Researcher: The target is a DUF3006 domain-containing protein: MVSDGTYTAVVDRFEGELAVLLLEADGETVDELVLDGEELPEAGRHVDAVLTVTLVDGETQEFAYEVDQTETRSERAQRRFDSLSQRLPTDEDGSDST

The starting nanobody is: QVQLVESGGGLVQAGGSLRLSCAASGFTDSIKLMGWYRQAPGKEREFVAAILTTGDSTYYADSVKGRFTISRDNAKNTVYLQMNSLKPEDTAVYYCAVSEGTFIRTPNWYKYWGQGTQVTVSS

A model of the two together, with the target as the first chain:
């Protein structure tokens, strides 16, 4: 159930010329959005891109690519992975805040 | 300009099967989704199933998964809903709908609707 407002959408995949985006509310997918990939801002035409979509009277008004959110989600995933293989601080005296 | 005509509804006993058809005319390259919604008396219209026009991706409401199958015939611009193992709670008017690309499960966003076909499942 999707109503008017501003939503976060994440590019899940492309099927031919179509982009399929996951619409999120409160961290949960609430619907999926299907559109021509060319309707997305060029910077957001890739899997895992994060965009803001604004709905008014049941119609999409605009998409905005969210570079910061895209990078933040990617960095969080990378940090969780890297934290399992983090080198000890003492071997990188550069990390010792010289 | 897009016109949708549903057929195949009727009366069937619980456990039975029906196949609904929806013939679309005036279909354009801009149509990206075809689907089925249903509305029982006194209830809101609810999503049943949808299929993407560019591939075989299909979507189902949880209440019908494993029992209903949506399919399409690209040559005839026709979408089908095979309904098996029908239950009395499947009783509703079934509507065919198409969209130029929007949310899959949100009825407000489907641009074109058929007149509906009645499905009645007796216990």
């Amino acid at each position: 159930m999707v109503s008017d407002g501003t939503y976060t959408a994440v590019v899940d995949r492309f099927e031919g010329e179509l982009a399929v985006l996951l619409l999120e509310a409160d961290g949960e997918t609430v619907d999926e959005l299907v559109l021509d990939g060319e309707e997305l801002p060029e910077a957001g035409r890739h899997v895992d891109a994060v965009l803001t979509v604004t709905l008014v009277d049941g119609e999409t008004q605009e998409f905005a690519y969210e570079v910061d959110q895209t990078e933040t989600r990617s960095e969080r995933a990378q940090r969780r992975f890297d934290s399992l293989s983090q080198r000890l601080p003492t071997d990188e005296d550069g990390s010792d805040s010289t | 300009q897009v016109q949708l005509v549903e057929s195949g509804g009727g009366l069937v006993q619980a456990g039975g099967s029906l196949r609904l058809s929806c013939a679309a005319s005036g279909f354009t390259d801009s149509i990206k989704l075809m689907g089925w919604y249903r509305q029982a008396p006194g209830k809101e219209r609810e999503f049943v199933a949808a299929i993407l026009t560019t591939g075989d991706s299909t979507y189902y409401a949880d209440s019908v998964k494993g029992r209903f199958t949506i399919s399409r015939d690209n040559a005839k611009n026709t979408v089908y809903l095979q309904m098996n193992s029908l239950k009395p709670e499947d009783t509703a008017v079934y509507y065919c709908a198409v969209s130029e690309g929007t949310f899959i499960r949100t009825p407000n966003w489907y641009k074109y609707w058929g007149q509906g076909t009645q499905v009645t499942v007796s216990s």

Modeller: All structures and changes in binding here are computed, not measured.

Researcher: What does p.Thr54Ile/p.Thr106Leu, in the binder's CDR2 and CDR3 loops, do in the first round?

Modeller: Computed binding stays about level, so the starting design remains the reference, our best so far. Ile54 rests against target Leu18, as threonine does. Leu106 gives up the hydrogen bonds to target Asp31, while binder Lys32 gains contact with target Val34, which may offset that loss.

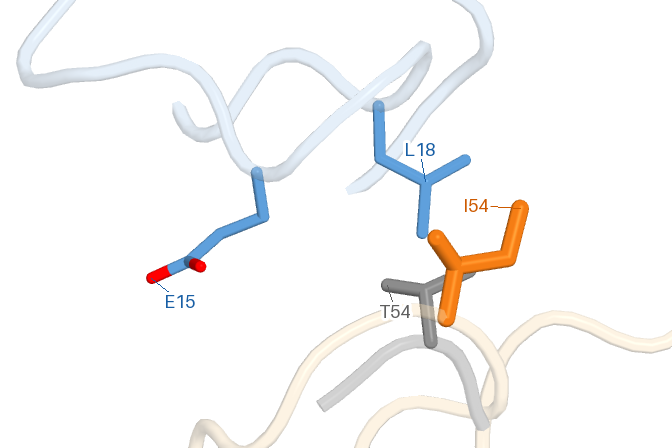
The p.Thr54Ile site near target Glu15 and Leu18, with the old side chain gray, the new one orange and target residues blue. The close-ups each come from a single predicted structure, whose polar contacts are dashed; the text goes by what most predictions agree on, which may be fewer bonds.

Researcher: And p.Phe103Val/p.Ile104Val, in CDR3?

Modeller: The pair is predicted to improve binding and joins the reference. Val103 keeps target Val2, Leu23 and Asp31 but lets go of Leu33 and Leu55. Val104 loses target Val34 yet retains its backbone pairing with Glu32. Binder Thr106 gains a hydrogen bond to the backbone of target Val2, so smaller side chains may let the loop settle better.

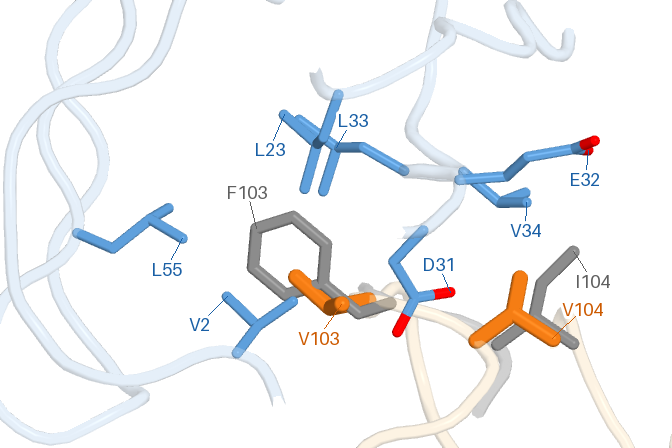
The p.Phe103Val/p.Ile104Val sites with target Val2, Leu23, Asp31 to Val34, and Leu55.

Researcher: What about p.Asp56Gly/p.Gly101Tyr, in CDR2 and CDR3?

Modeller: The calculation disfavors it. Position 56 loses a faint contact with target Glu15, and Tyr101 only grazes target Asp57, Gly58 and Glu59. Such weak contacts don't explain the decline.

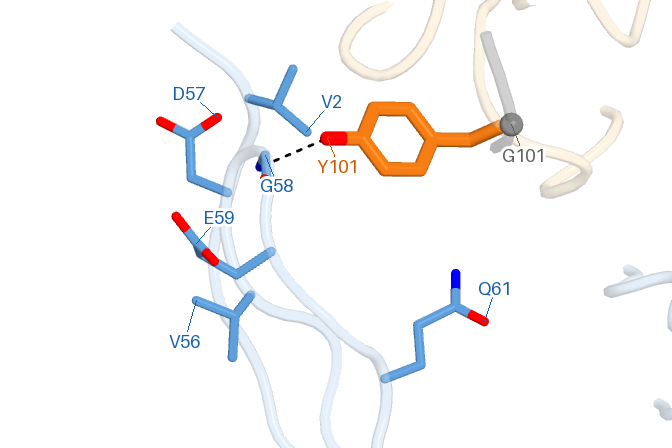
The p.Gly101Tyr site near target Asp57, Gly58 and Glu59, with the old binder laid onto the new pose.

Researcher: How does p.Gly55Arg/p.Val103Tyr fare, in the same loops?

Modeller: Computed binding goes down sharply, and no reliable pose emerges. In the reference, Gly55 has no steady partner, while Val103 sits against target Val2, Leu23 and Asp31. Tyrosine might crowd that patch, or CDR2 might need glycine's flexibility.

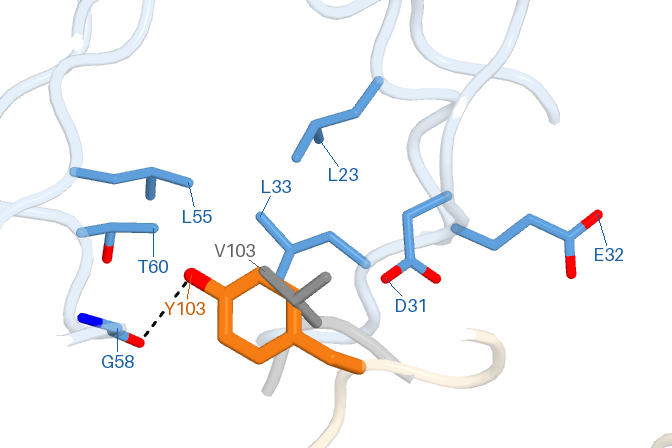
The p.Val103Tyr site among target Leu23, Asp31, Leu33 and Leu55.

Researcher: And p.Glu100Arg/p.Gly101Val, in CDR3?

Modeller: The predicted effect is positive, and both substitutions enter the reference. Where Glu100 has no stable contact, Arg100 forms a salt bridge with target Glu39. Gly101 merely brushes target Val34, whereas Val101 packs against target Leu35. A positive charge plausibly suits this acidic target, and valine offers nonpolar surface, but their shares can't be separated. Binder Thr54 also gains a hydrogen bond to the backbone of target Glu15.

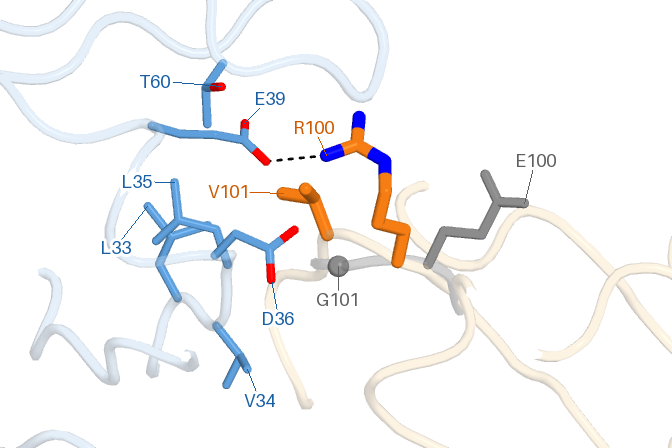
The p.Glu100Arg/p.Gly101Val sites beside target Val34, Leu35 and Glu39.

Researcher: Further along CDR3, what comes of p.Thr102Val/p.Trp109Gln?

Modeller: It is expected to hurt badly. Val102 preserves the backbone pairing with target Val34. Trp109 spans target Leu55, Gly58, Glu59 and Thr60, but glutamine reaches only Gly58, hydrogen bonding to its backbone. Losing the broad aromatic surface is a plausible cost, though Val102 may contribute.

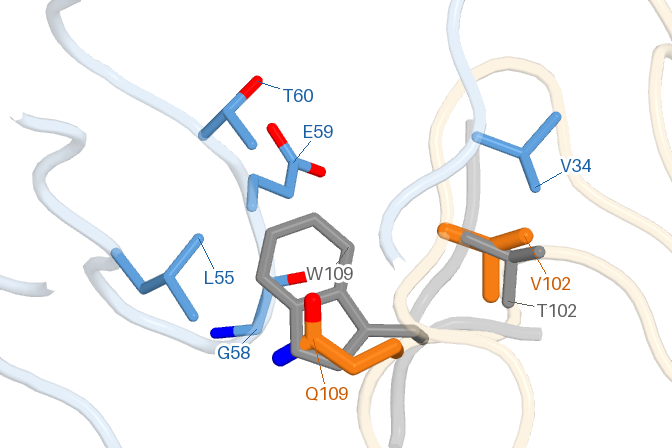
The p.Thr102Val/p.Trp109Gln sites with target Val34, Leu55 and Gly58 to Thr60.

Researcher: What about p.Thr54Met/p.Tyr59Gln, in CDR2?

Modeller: That is predicted to impair binding greatly. Met54 cannot make threonine's hydrogen bond to the backbone of target Glu15. Gln59 still bonds to target Glu32, but loses tyrosine's packing there and its bond to target Arg13. Either site could be responsible.

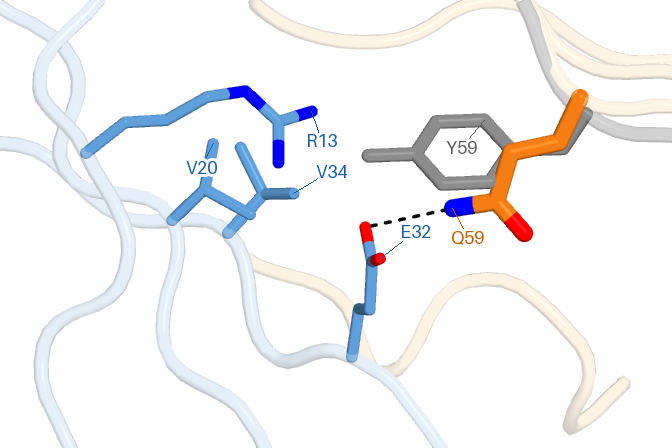
The p.Tyr59Gln site facing target Arg13, Val20, Glu32 and Val34.

Researcher: And p.Leu52Ile/p.Arg105Gln, in CDR2 and CDR3?

Modeller: Computed binding goes down. Leu52 touches target Glu15, Leu18 and Val34, while isoleucine, branching nearer the backbone, keeps only Glu15. Gln105 retains arginine's contacts with target Asp31. Lost nonpolar packing may be the cause, as may removing a positive charge beside acidic residues.

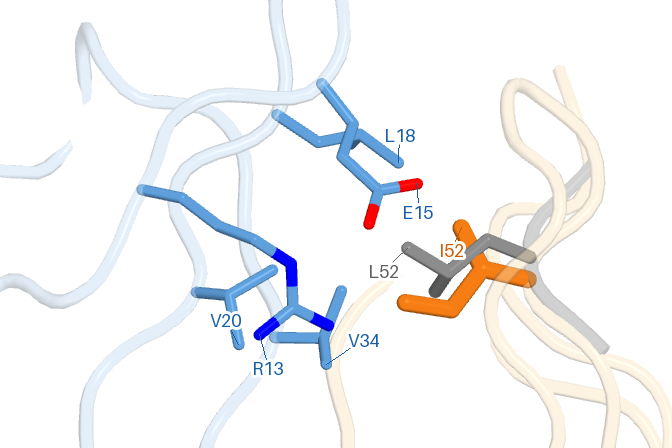
The p.Leu52Ile site with target Glu15, Leu18, Val20 and Val34.

Researcher: How about p.Leu52Thr/p.Thr106Asp?

Modeller: The calculation strongly disfavors it, leaving the pose uncertain. Threonine may be too short to replace leucine's packing. Thr106 hydrogen bonds to target Val2 and Asp31, so aspartate there could bring two negative charges together.

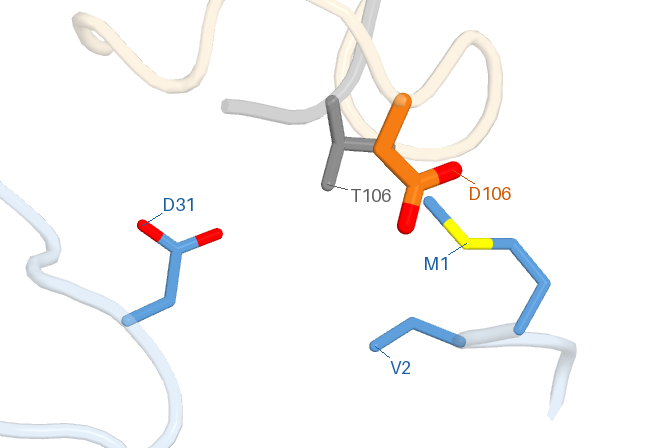
The p.Thr106Asp site near target Met1, Val2 and Asp31.

Researcher: What does p.Thr102Val/p.Thr106Lys do?

Modeller: The predicted effect is strongly negative. Val102 again pairs with the backbone of target Val34. Lys106 keeps the hydrogen bond to target Val2 but loses the one to Asp31, despite its complementary charge, and binder Pro107 leaves target Met1. Both rounds containing Val102 fare poorly, so lysine can't take all the blame with certainty.

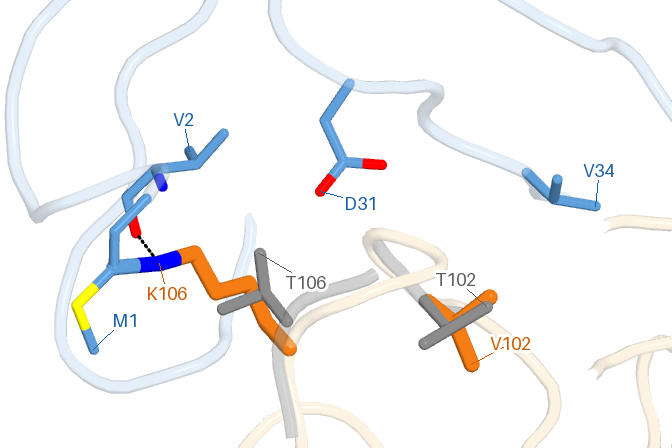
The p.Thr102Val/p.Thr106Lys sites with target Met1, Val2, Asp31 and Val34.

Researcher: And p.Leu52Asn alone?

Modeller: Computed binding falls steeply, with no trustworthy placement of the binder. This round isolates position 52: a polar amide seems a poor replacement for leucine against target Leu18 and Val34.

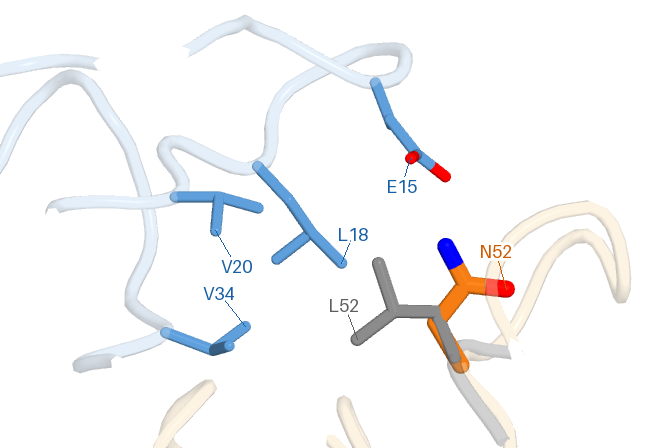
The p.Leu52Asn site near target Glu15, Leu18 and Val34, with the variant laid onto the earlier pose.

Researcher: What about p.Thr54Ala/p.Thr106Pro?

Modeller: It is expected to hurt greatly, and the pose is too uncertain to read. Both hydroxyls disappear, presumably taking their hydrogen bonds to target Glu15, Val2 and Asp31 with them. Proline could also distort CDR3.

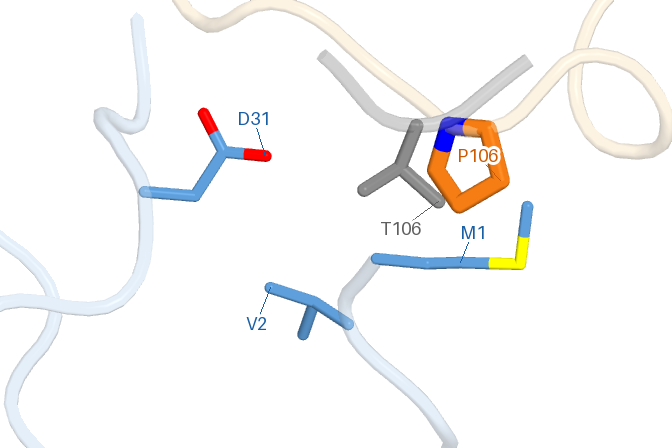
The p.Thr106Pro site near target Met1, Val2 and Asp31, with the variant laid onto the earlier pose.

Researcher: And p.Tyr59Phe alone?

Modeller: This is favored by the calculation and becomes the reference. Without the hydroxyl, the hydrogen bonds to target Arg13 and Glu32 go, and the ring lies against Glu32 and Val34. The pose shifts: binder Thr102 adds packing and a hydrogen bond at target Val34, while binder Lys32 loses its salt bridge to target Asp36. The ring's packing appears to matter more than the hydroxyl's bonds, consistent with the glutamine result.

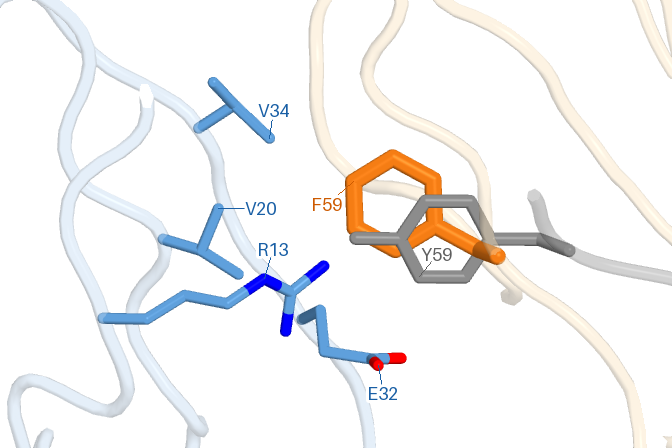
The p.Tyr59Phe site facing target Arg13, Val20, Glu32 and Val34.

Researcher: How does p.Thr106Ile/p.Asn108Tyr fare, in CDR3?

Modeller: It is predicted to impair binding severely. Ile106 keeps its backbone bond to target Asp31, but loses the side-chain bonds to Asp31 and Val2. Tyr108 meets target Ser3, whereas asparagine only skims Met1. That gain may not repay the missing hydroxyl.

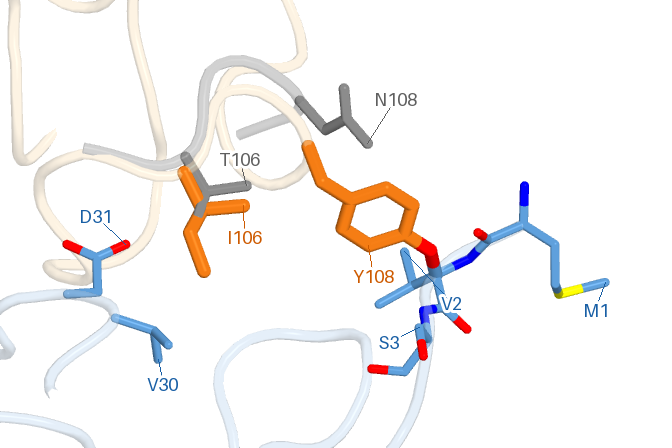
The p.Thr106Ile/p.Asn108Tyr sites with target Met1, Val2, Ser3 and Asp31.

Researcher: What about p.Leu52Asn/p.Thr106Ile?

Modeller: Computed binding drops far below the reference, without a dependable pose. The pair probably weakens both Leu52's packing against target Val34 and Thr106's bonds to target Val2 and Asp31.

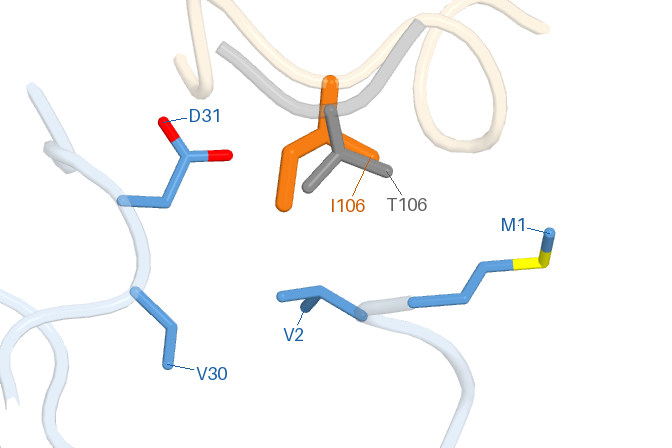
The p.Thr106Ile site near target Met1, Val2, Val30 and Asp31.

Researcher: And p.Leu52Asn/p.Trp109Phe?

Modeller: The predicted effect is negative. Asn52 here touches target Leu18 as well as Val34. Phe109 keeps target Asp57 and Gly58 and lies against Val2, but loses Ser3, Asp4 and tryptophan's hydrogen bond to the Val2 backbone. Binder Val103 and Val104 gain contact with target Leu33, perhaps making this milder than the other Asn52 rounds.

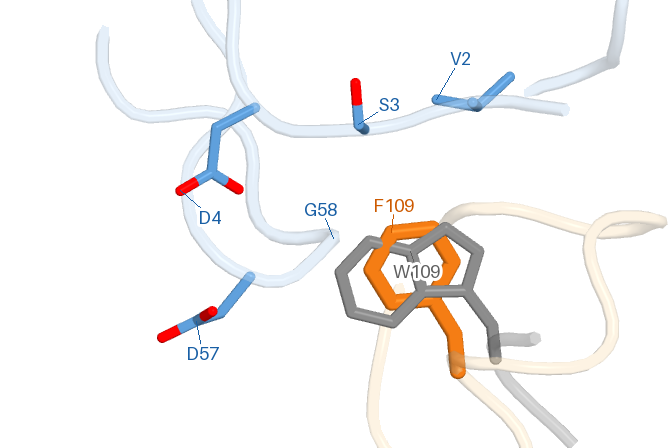
The p.Trp109Phe site with target Val2, Ser3, Asp4, Asp57 and Gly58.

Researcher: Which design is best overall?

Modeller: The one carrying p.Tyr59Phe/p.Glu100Arg/p.Gly101Val/p.Phe103Val/p.Ile104Val. It is predicted to bind far better than the start, with a confidently modelled interface: QVQLVESGGGLVQAGGSLRLSCAASGFTDSIKLMGWYRQAPGKEREFVAAILTTGDSTFYADSVKGRFTISRDNAKNTVYLQMNSLKPEDTAVYYCAVSRVTVVRTPNWYKYWGQGTQVTVSS

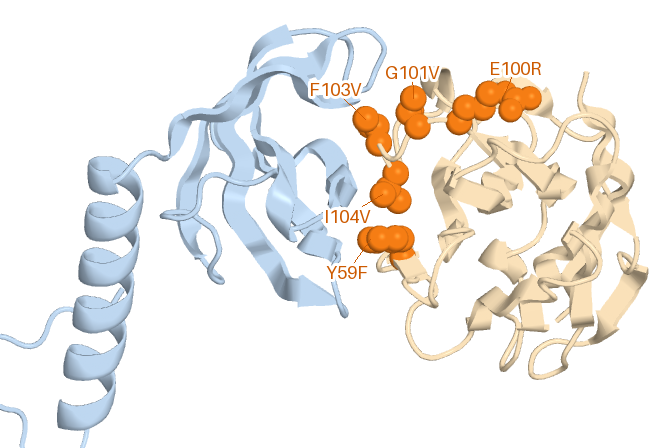
The final complex, with the target pale blue, the binder pale orange and the substituted side chains as orange spheres.

Researcher: What does this target want from a binder?

Modeller: The predictions favor a CDR3 running along the target's Asp31 to Val34 strand, with binder Thr102 and Val104 pairing backbone to backbone and Arg105 forming a salt bridge to target Glu32. Valines at binder 103 and 104 are favored together, as are Arg100 and Val101, although Arg100's salt bridge is absent from the final pose.

They also favor a small hydroxyl side chain at binder 106, linking target Val2 and Asp31, and tryptophan at 109 against the target's Gly58 loop. In CDR2, Leu52 and Phe59 supply nonpolar packing around target Val34, while binder Ser57 hydrogen bonds to target Glu15.

The clearest thing to avoid is a polar residue at binder 52. Evidence from paired substitutions also argues against tyrosine at 103, valine at 102, glutamine at 59 and shrinking Trp109. Replacing Thr106 looks risky too, since only the early leucine pair leaves computed binding level.